The starting design is a 69-residue minibinder modelled against the sulfur relay protein TusB/DsrH from Pasteurellaceae. It pairs a short strand with the target's C-terminal strand and rests its first and third helices on the neighbouring surface. All structures and binding effects described here are computed, and none has been measured.

Target sequence: MLYTFSESHYSQTELENYFSQITPNDAVVLWQSAVILAVKYPQLLSQYAQQIYLLEIDIQARGLTEIIQTTLPTIKQLTLSQFVALTEQYYPQLAL

Starting binder: SKIYVIDDPDVHREYVKILKQILKVKEDPSEENKEKLDDLIDSFFEEQKDAKKRDLEYAFYLMSAIYNQ

Here is the predicted structure of the unmutated complex.
């Protein structure tokens, strides 16, 4: 399954409830405003880092490149082309 | 916040084709690539008109969001 998050208004408890359901066959994409969650909840994202992807263009657009590189240096980032490839690879999709 | 689910395999297959063509138009905005994109979008809405509304709403949202990146 592909889990996509586009907003930033989730509580830590809400995110934990979604992330606790992730299996090794699942992927999580944070894009648009949801890249801000990496600044809000870096320790939570670090716990699930093997399954989490951030859309690079949304990080750049918000000026978050240095903060995320410092606090989550191993978290994966996607180009737009790589995001489209994930939408093909992971199915079904749940957008949150 | 509204939750969307894409669990129709025909909708999934066809919107992925459109997303790939959007990437081609962004990289090479030739008239040929734009015409192919228009044709794919027209066929998608005609072929998938009976698909679940939530699947179509999110497929359109994805197409629009990626196009405007």
């Amino acid at each position: 399954m592909l889990y996509t998050f586009s907003e930033s208004h989730y509580s830590q408890t809400e995110l934990e409830n979604y992330f606790s359901q992730i299996t090794p066959n699942d992927a999580v994409v944070l894009w648009q405003s949801a890249v801000i969650l990496a600044v809000k909840y870096p320790q939570l994202l670090s716990q699930y880092a093997q399954q989490i992807y951030l859309l690079e263009i949304d990080i750049q657009a918000r000026g978050l490149t240095e903060i995320i590189q410092t606090t989550l240096p191993t978290i994966k980032q996607l180009t737009l082309s790589q995001f489209v490839a994930l939408t093909e690879q992971y199915y079904p999709q749940l957008a949150l | 916040s509204k939750i969307y689910v894409i669990d129709d395999p025909d909708v999934h297959r066809e919107y992925v084709k459109i997303l790939k063509q959007i990437l081609k138009v962004k990289e090479d905005p030739s008239e040929e690539n734009k015409e192919k994109l228009d044709d794919l979008i027209d066929s998608f809405f005609e072929e998938q008109k009976d698909a679940k509304k939530r699947d179509l709403e999110y497929a359109f949202y994805l197409m629009s969001a990626i196009y405007n990146q």

The binder's Tyr4 and Ile6 form backbone hydrogen bonds with target Ala95 and Gln93. Its first helix runs along target Leu80, Val84 and Glu88, while its third covers target Trp31. Each variant makes one edit to the reference, the best binder so far, which is initially this design.

What happens on changing leucine 23 to histidine, where the leucine rests against target Leu80, Ser81 and Val84? The edit is predicted to weaken binding greatly. The variant cannot be placed reliably on the target, so its contacts are unknown, but a polar ring probably suits this largely hydrophobic patch poorly.

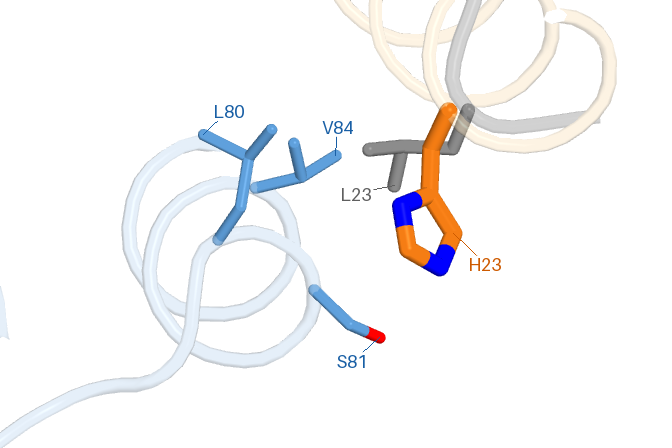
Leucine 23 to histidine, with the old side chain gray, the new one orange, and target Leu80, Ser81 and Val84 blue. In every panel, a dashed line is a polar contact in that particular model; the text follows the consensus of the predictions, so the two can differ.

Binder His12 hydrogen-bonds to the backbone of target Thr87 and lies against Glu88 and Tyr91. How does histidine 12 to asparagine fare? The modelled interface deteriorates, and no dependable arrangement emerges. Asparagine can form hydrogen bonds, but may lack the reach and flat surface of the ring.

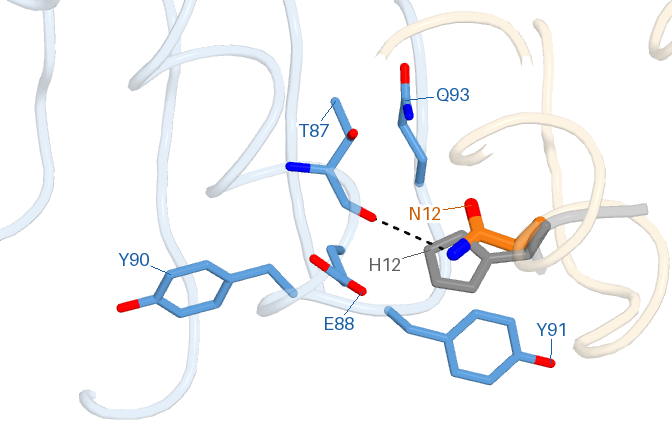
Histidine 12 to asparagine, with target Thr87, Glu88, Tyr91 and Gln93.

Does valine 5 to serine matter, given that this strand residue only grazes target Gln93 and Leu94? It is predicted to be harmful. Serine grazes the same residues, while binder Asp8 loses its backbone hydrogen bond to target Tyr91 and binder Gln69 meets target Ile57. Valine favors strand geometry, so it may help by holding the backbone in shape.

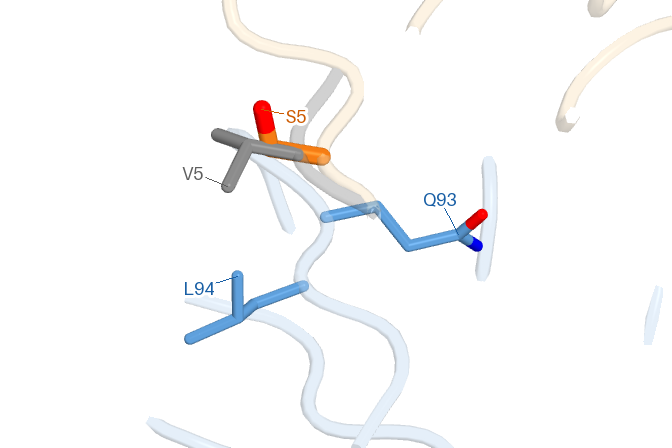
Valine 5 to serine, beside target Gln93 and Leu94.

In the binder's first helix, Val16 leans on target Glu88. What follows from valine 16 to lysine? The edit is predicted to be severely damaging, leaving no trustworthy bound structure. Opposite charges might seem attractive, but binder Lys20 already forms a salt bridge with that glutamate, and another long, charged side chain may not fit where valine sits.

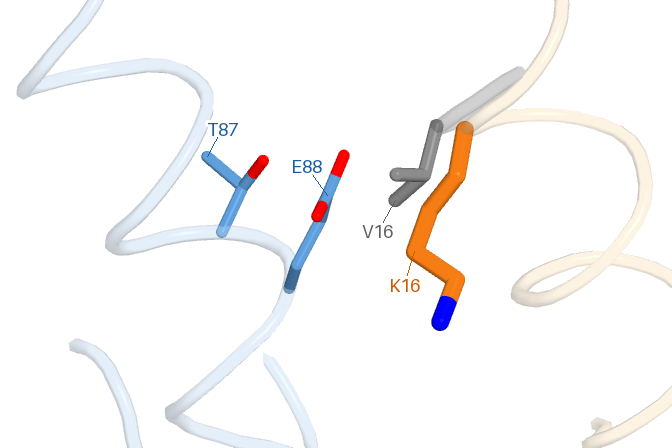
Valine 16 to lysine, with target Thr87 and Glu88.

What about aspartate 7 to serine, at a loop position with a backbone hydrogen bond to target Tyr91? This is predicted to be harmless, with no real gain, so the reference stays. Serine keeps the bond, which plausibly has little need of the acidic side chain.

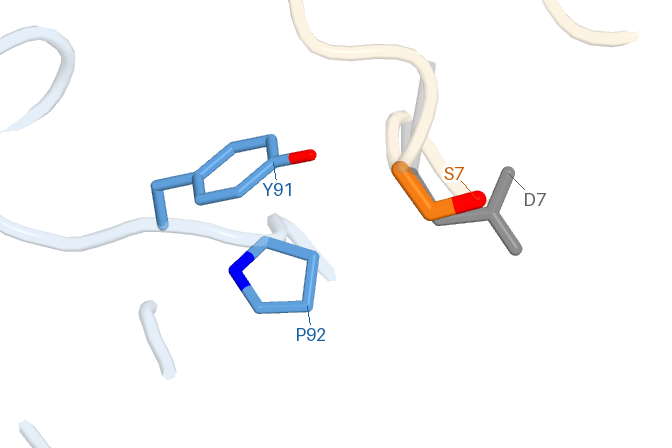
Aspartate 7 to serine, near target Tyr91 and Pro92.

How does histidine 12 to tyrosine affect the site where the histidine meets target Thr87, Glu88 and Tyr91? It is predicted to weaken binding. Tyrosine hydrogen-bonds to the backbones of target Thr87 and Tyr90 and contacts Tyr91 and Gln93. However, binder Asp8 and Tyr15 lose their hydrogen bonds to the target, suggesting that the larger ring fits at its neighbours' expense.

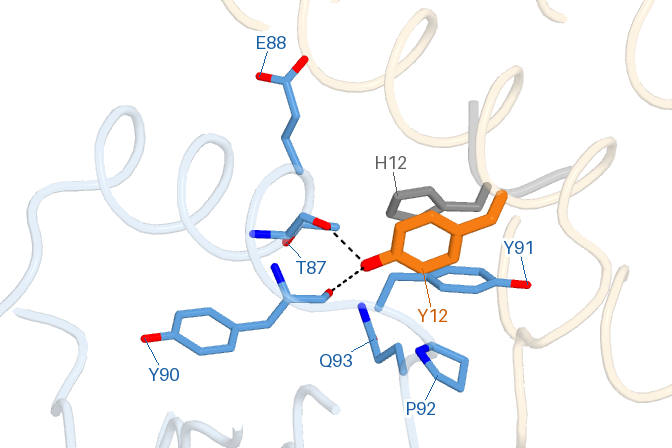
Histidine 12 to tyrosine, among target Thr87, Glu88, Tyr90, Tyr91 and Gln93.

Ile66, in the binder's third helix, touches target Leu80. What does isoleucine 66 to phenylalanine do? The modelled interface is about as good as before, and the edit is not kept. The ring also reaches target Phe83 and Val84, but binder Tyr61 loses its hold on target Trp31 and Gln32, and binder Tyr15 its bond to target Gln93. Gains and losses may cancel.

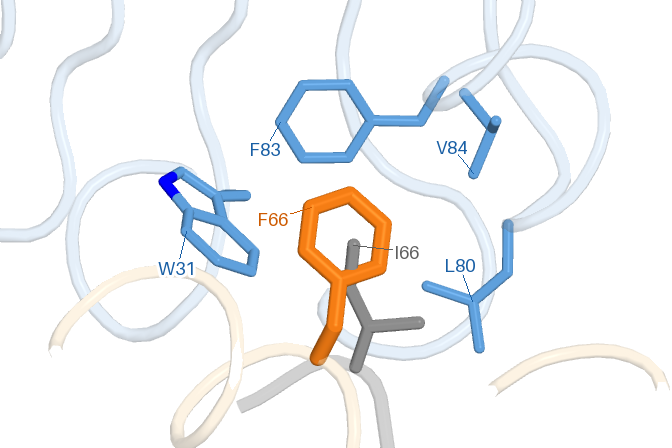
Isoleucine 66 to phenylalanine, with target Trp31, Leu80, Phe83 and Val84.

And isoleucine 66 to methionine, at that same contact with target Leu80? It is predicted to be tolerated, without displacing the reference. Methionine trades Leu80 for target Phe83 and Val84, while binder Tyr61 slips off target Trp31. This patch appears to accept several hydrophobic shapes.

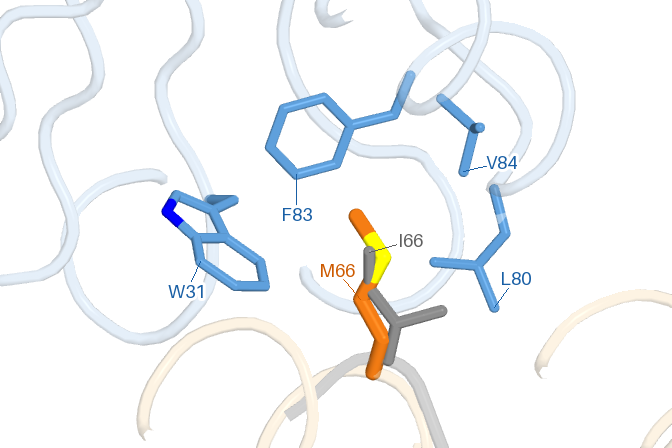
Isoleucine 66 to methionine, with target Trp31, Leu80, Phe83 and Val84.

What comes of leucine 23 to serine, which shortens the side chain lying on target Leu80, Ser81 and Val84? The modelled interface deteriorates sharply, and the binder's placement becomes uncertain. Histidine and serine differ greatly in size, so their shared problem is probably the loss of leucine's nonpolar packing.

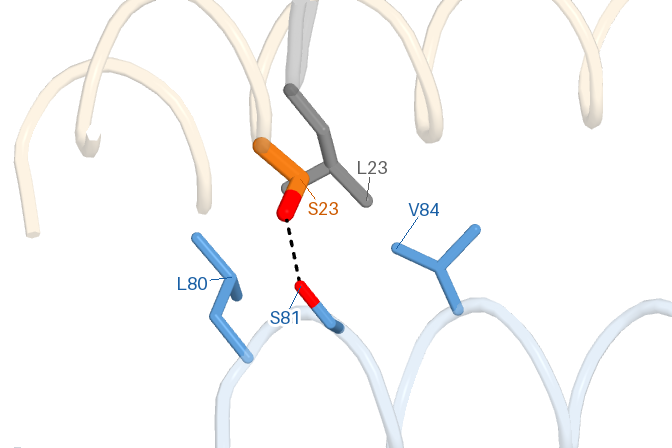
Leucine 23 to serine, facing target Leu80, Ser81 and Val84.

Binder Tyr15 hydrogen-bonds to target Gln93. What is the effect of tyrosine 15 to leucine? The edit is predicted to strengthen binding, and this variant becomes the reference. The contacts do not explain why: leucine makes no lasting contact with the target, and binder Asp8 loses its bond to target Tyr91. Leucine may favor the helix or ease crowding.

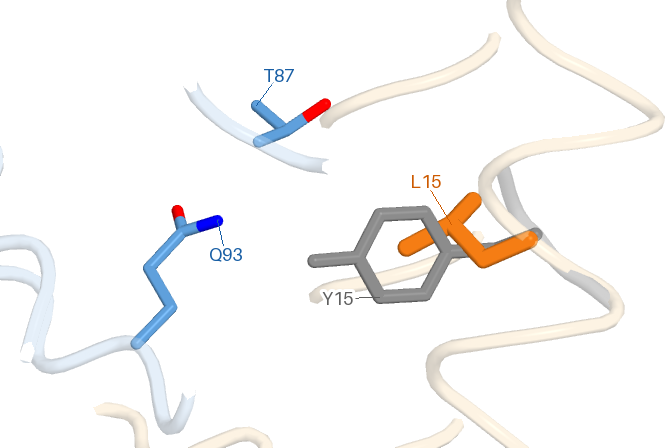
Tyrosine 15 to leucine, near target Thr87 and Gln93.

With Leu15 in the binder, how does leucine 62 to methionine fare, where the leucine presses against target Trp31? The modelled interface improves, and Met62 is carried forward. It still touches Trp31, and its flexible, polarizable side chain may settle better against the ring. Binder Val5, Ile6 and Asp8 gain contacts around the target strand, although binder Tyr58 and Tyr61 lose some of theirs.

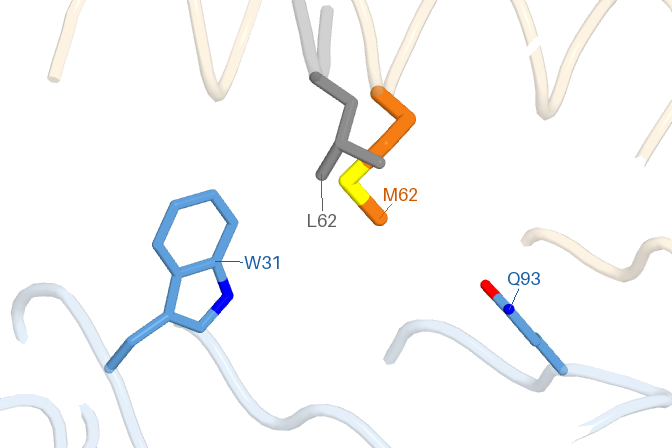
Leucine 62 to methionine, with target Trp31 and Gln93.

In this reference, binder His12 meets target Thr87, Glu88 and Tyr91 and also hydrogen-bonds to Gln93. What does histidine 12 to tyrosine do here? It is again predicted to be harmful. Tyrosine bonds to the backbones of target Thr87 and Tyr90, but gives up the Gln93 bond and the Glu88 packing, and binder Asp8 again loses its bond. Histidine seems better sized than either replacement.

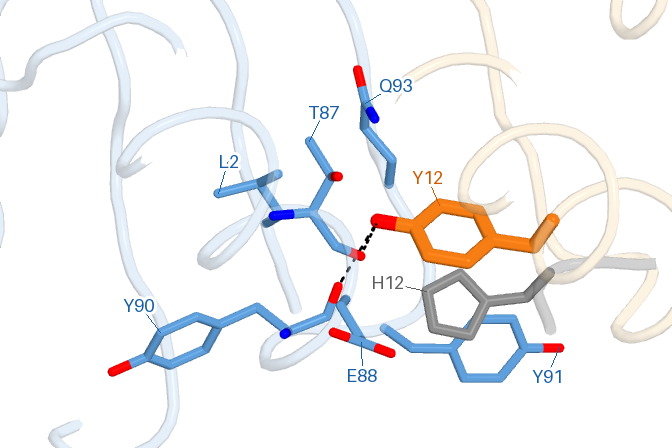
Histidine 12 to tyrosine, beside target Thr87, Glu88, Tyr90, Tyr91 and Gln93.

Binder Lys2 only brushes target Ala95. Does lysine 2 to phenylalanine make a difference? Predicted binding is essentially unchanged, and lysine stays. Despite some shifted contacts elsewhere, phenylalanine is just as peripheral, probably too far out to bury its ring.

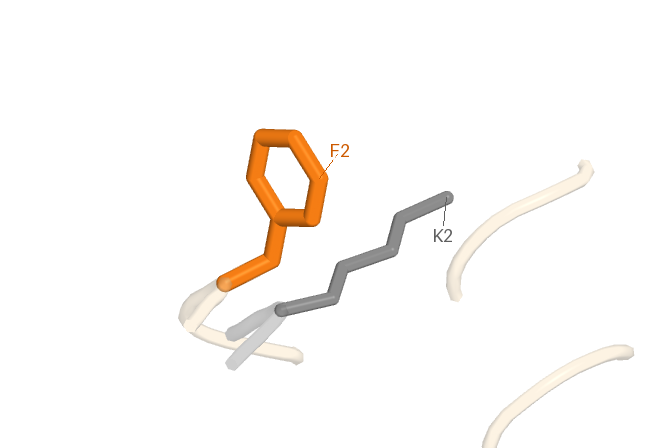
Lysine 2 to phenylalanine, with no target residue near enough to show.

How does aspartate 7 to proline affect the loop whose backbone bonds to target Tyr91? The edit is predicted to be highly damaging. That bond survives, but binder Ile6 loses its packing against target Gln93, and binder His12 loses its Glu88 contact and Gln93 bond. Since serine is tolerated here, proline's rigid backbone is a likelier cause than the missing charge.

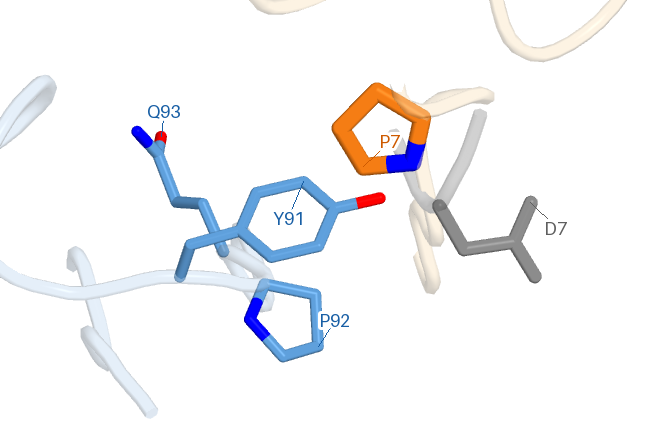
Aspartate 7 to proline, with the old binder overlaid on the new pose beside target Tyr91, Pro92 and Gln93.

What does methionine 62 to isoleucine mean for the contact with target Trp31? The modelled interface deteriorates, so methionine remains. Isoleucine still touches Trp31 and binder Ile66 gains contact with target Leu80, so the contacts offer no clear cause. Like leucine, branched isoleucine may adapt to the ring less readily than methionine.

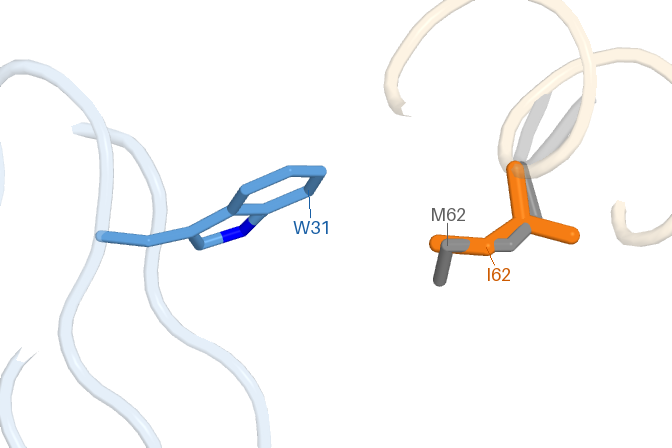
Methionine 62 to isoleucine, against target Trp31.

Binder Ile6 both pairs backbones with target Gln93 and packs against it. What results from isoleucine 6 to leucine? The edit is predicted to be advantageous and is kept. Leucine preserves both interactions. Binder Asp7 exchanges its backbone bond to target Tyr91 for packing on Pro92, and binder Leu19 reaches target Thr87. Moving the side-chain branch outward may let strand and helix seat better.

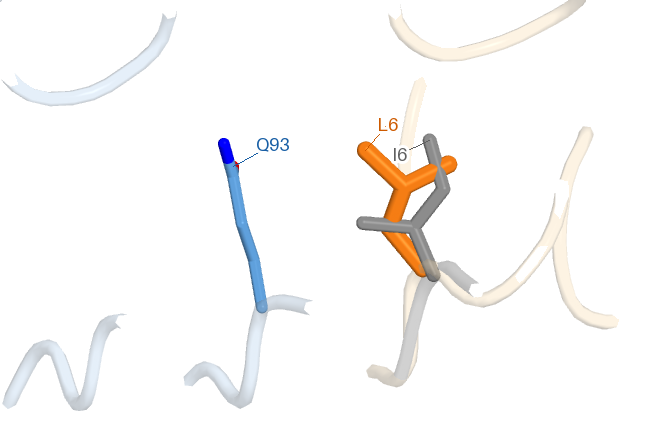
Isoleucine 6 to leucine, beside target Gln93.

The best design overall combines tyrosine 15 to leucine, leucine 62 to methionine and isoleucine 6 to leucine. Its interface is modelled with confidence and is predicted to be far better than that of the start.

Final binder: SKIYVLDDPDVHRELVKILKQILKVKEDPSEENKEKLDDLIDSFFEEQKDAKKRDLEYAFYMMSAIYNQ

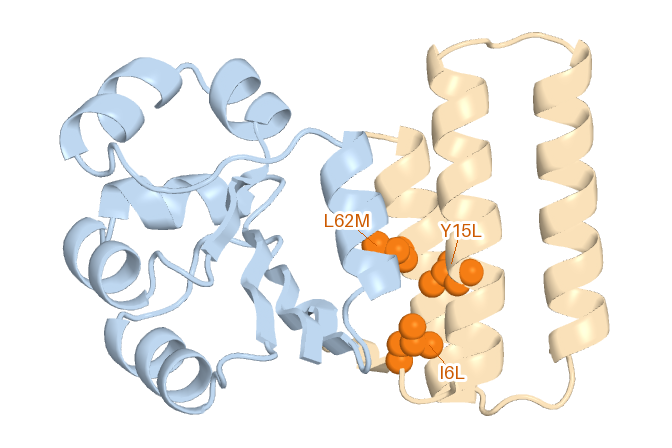
The whole final complex, with the target pale blue, the binder pale orange and the side chains that differ from the start as orange spheres.

For this target, the predictions favor a binder strand that pairs with target Gln93 and Ala95, with valine at binder position 5 and leucine at 6. Along the first helix they favor His12 beside target Thr87 and Tyr91, compact Val16 against target Glu88, and hydrophobic Leu23 on target Leu80 and Val84. Leucine is preferred to tyrosine at 15, even at the cost of a hydrogen bond. In the third helix, flexible Met62 suits target Trp31, while position 66 accepts varied hydrophobic side chains.

The predictions argue against polar residues at binder position 23, lysine at 16 and proline at 7, and less strongly against serine at 5, asparagine or tyrosine at 12, and isoleucine at 62. They appear to reward side chains that fit their site without disturbing their neighbours, more than side chains that simply add contacts.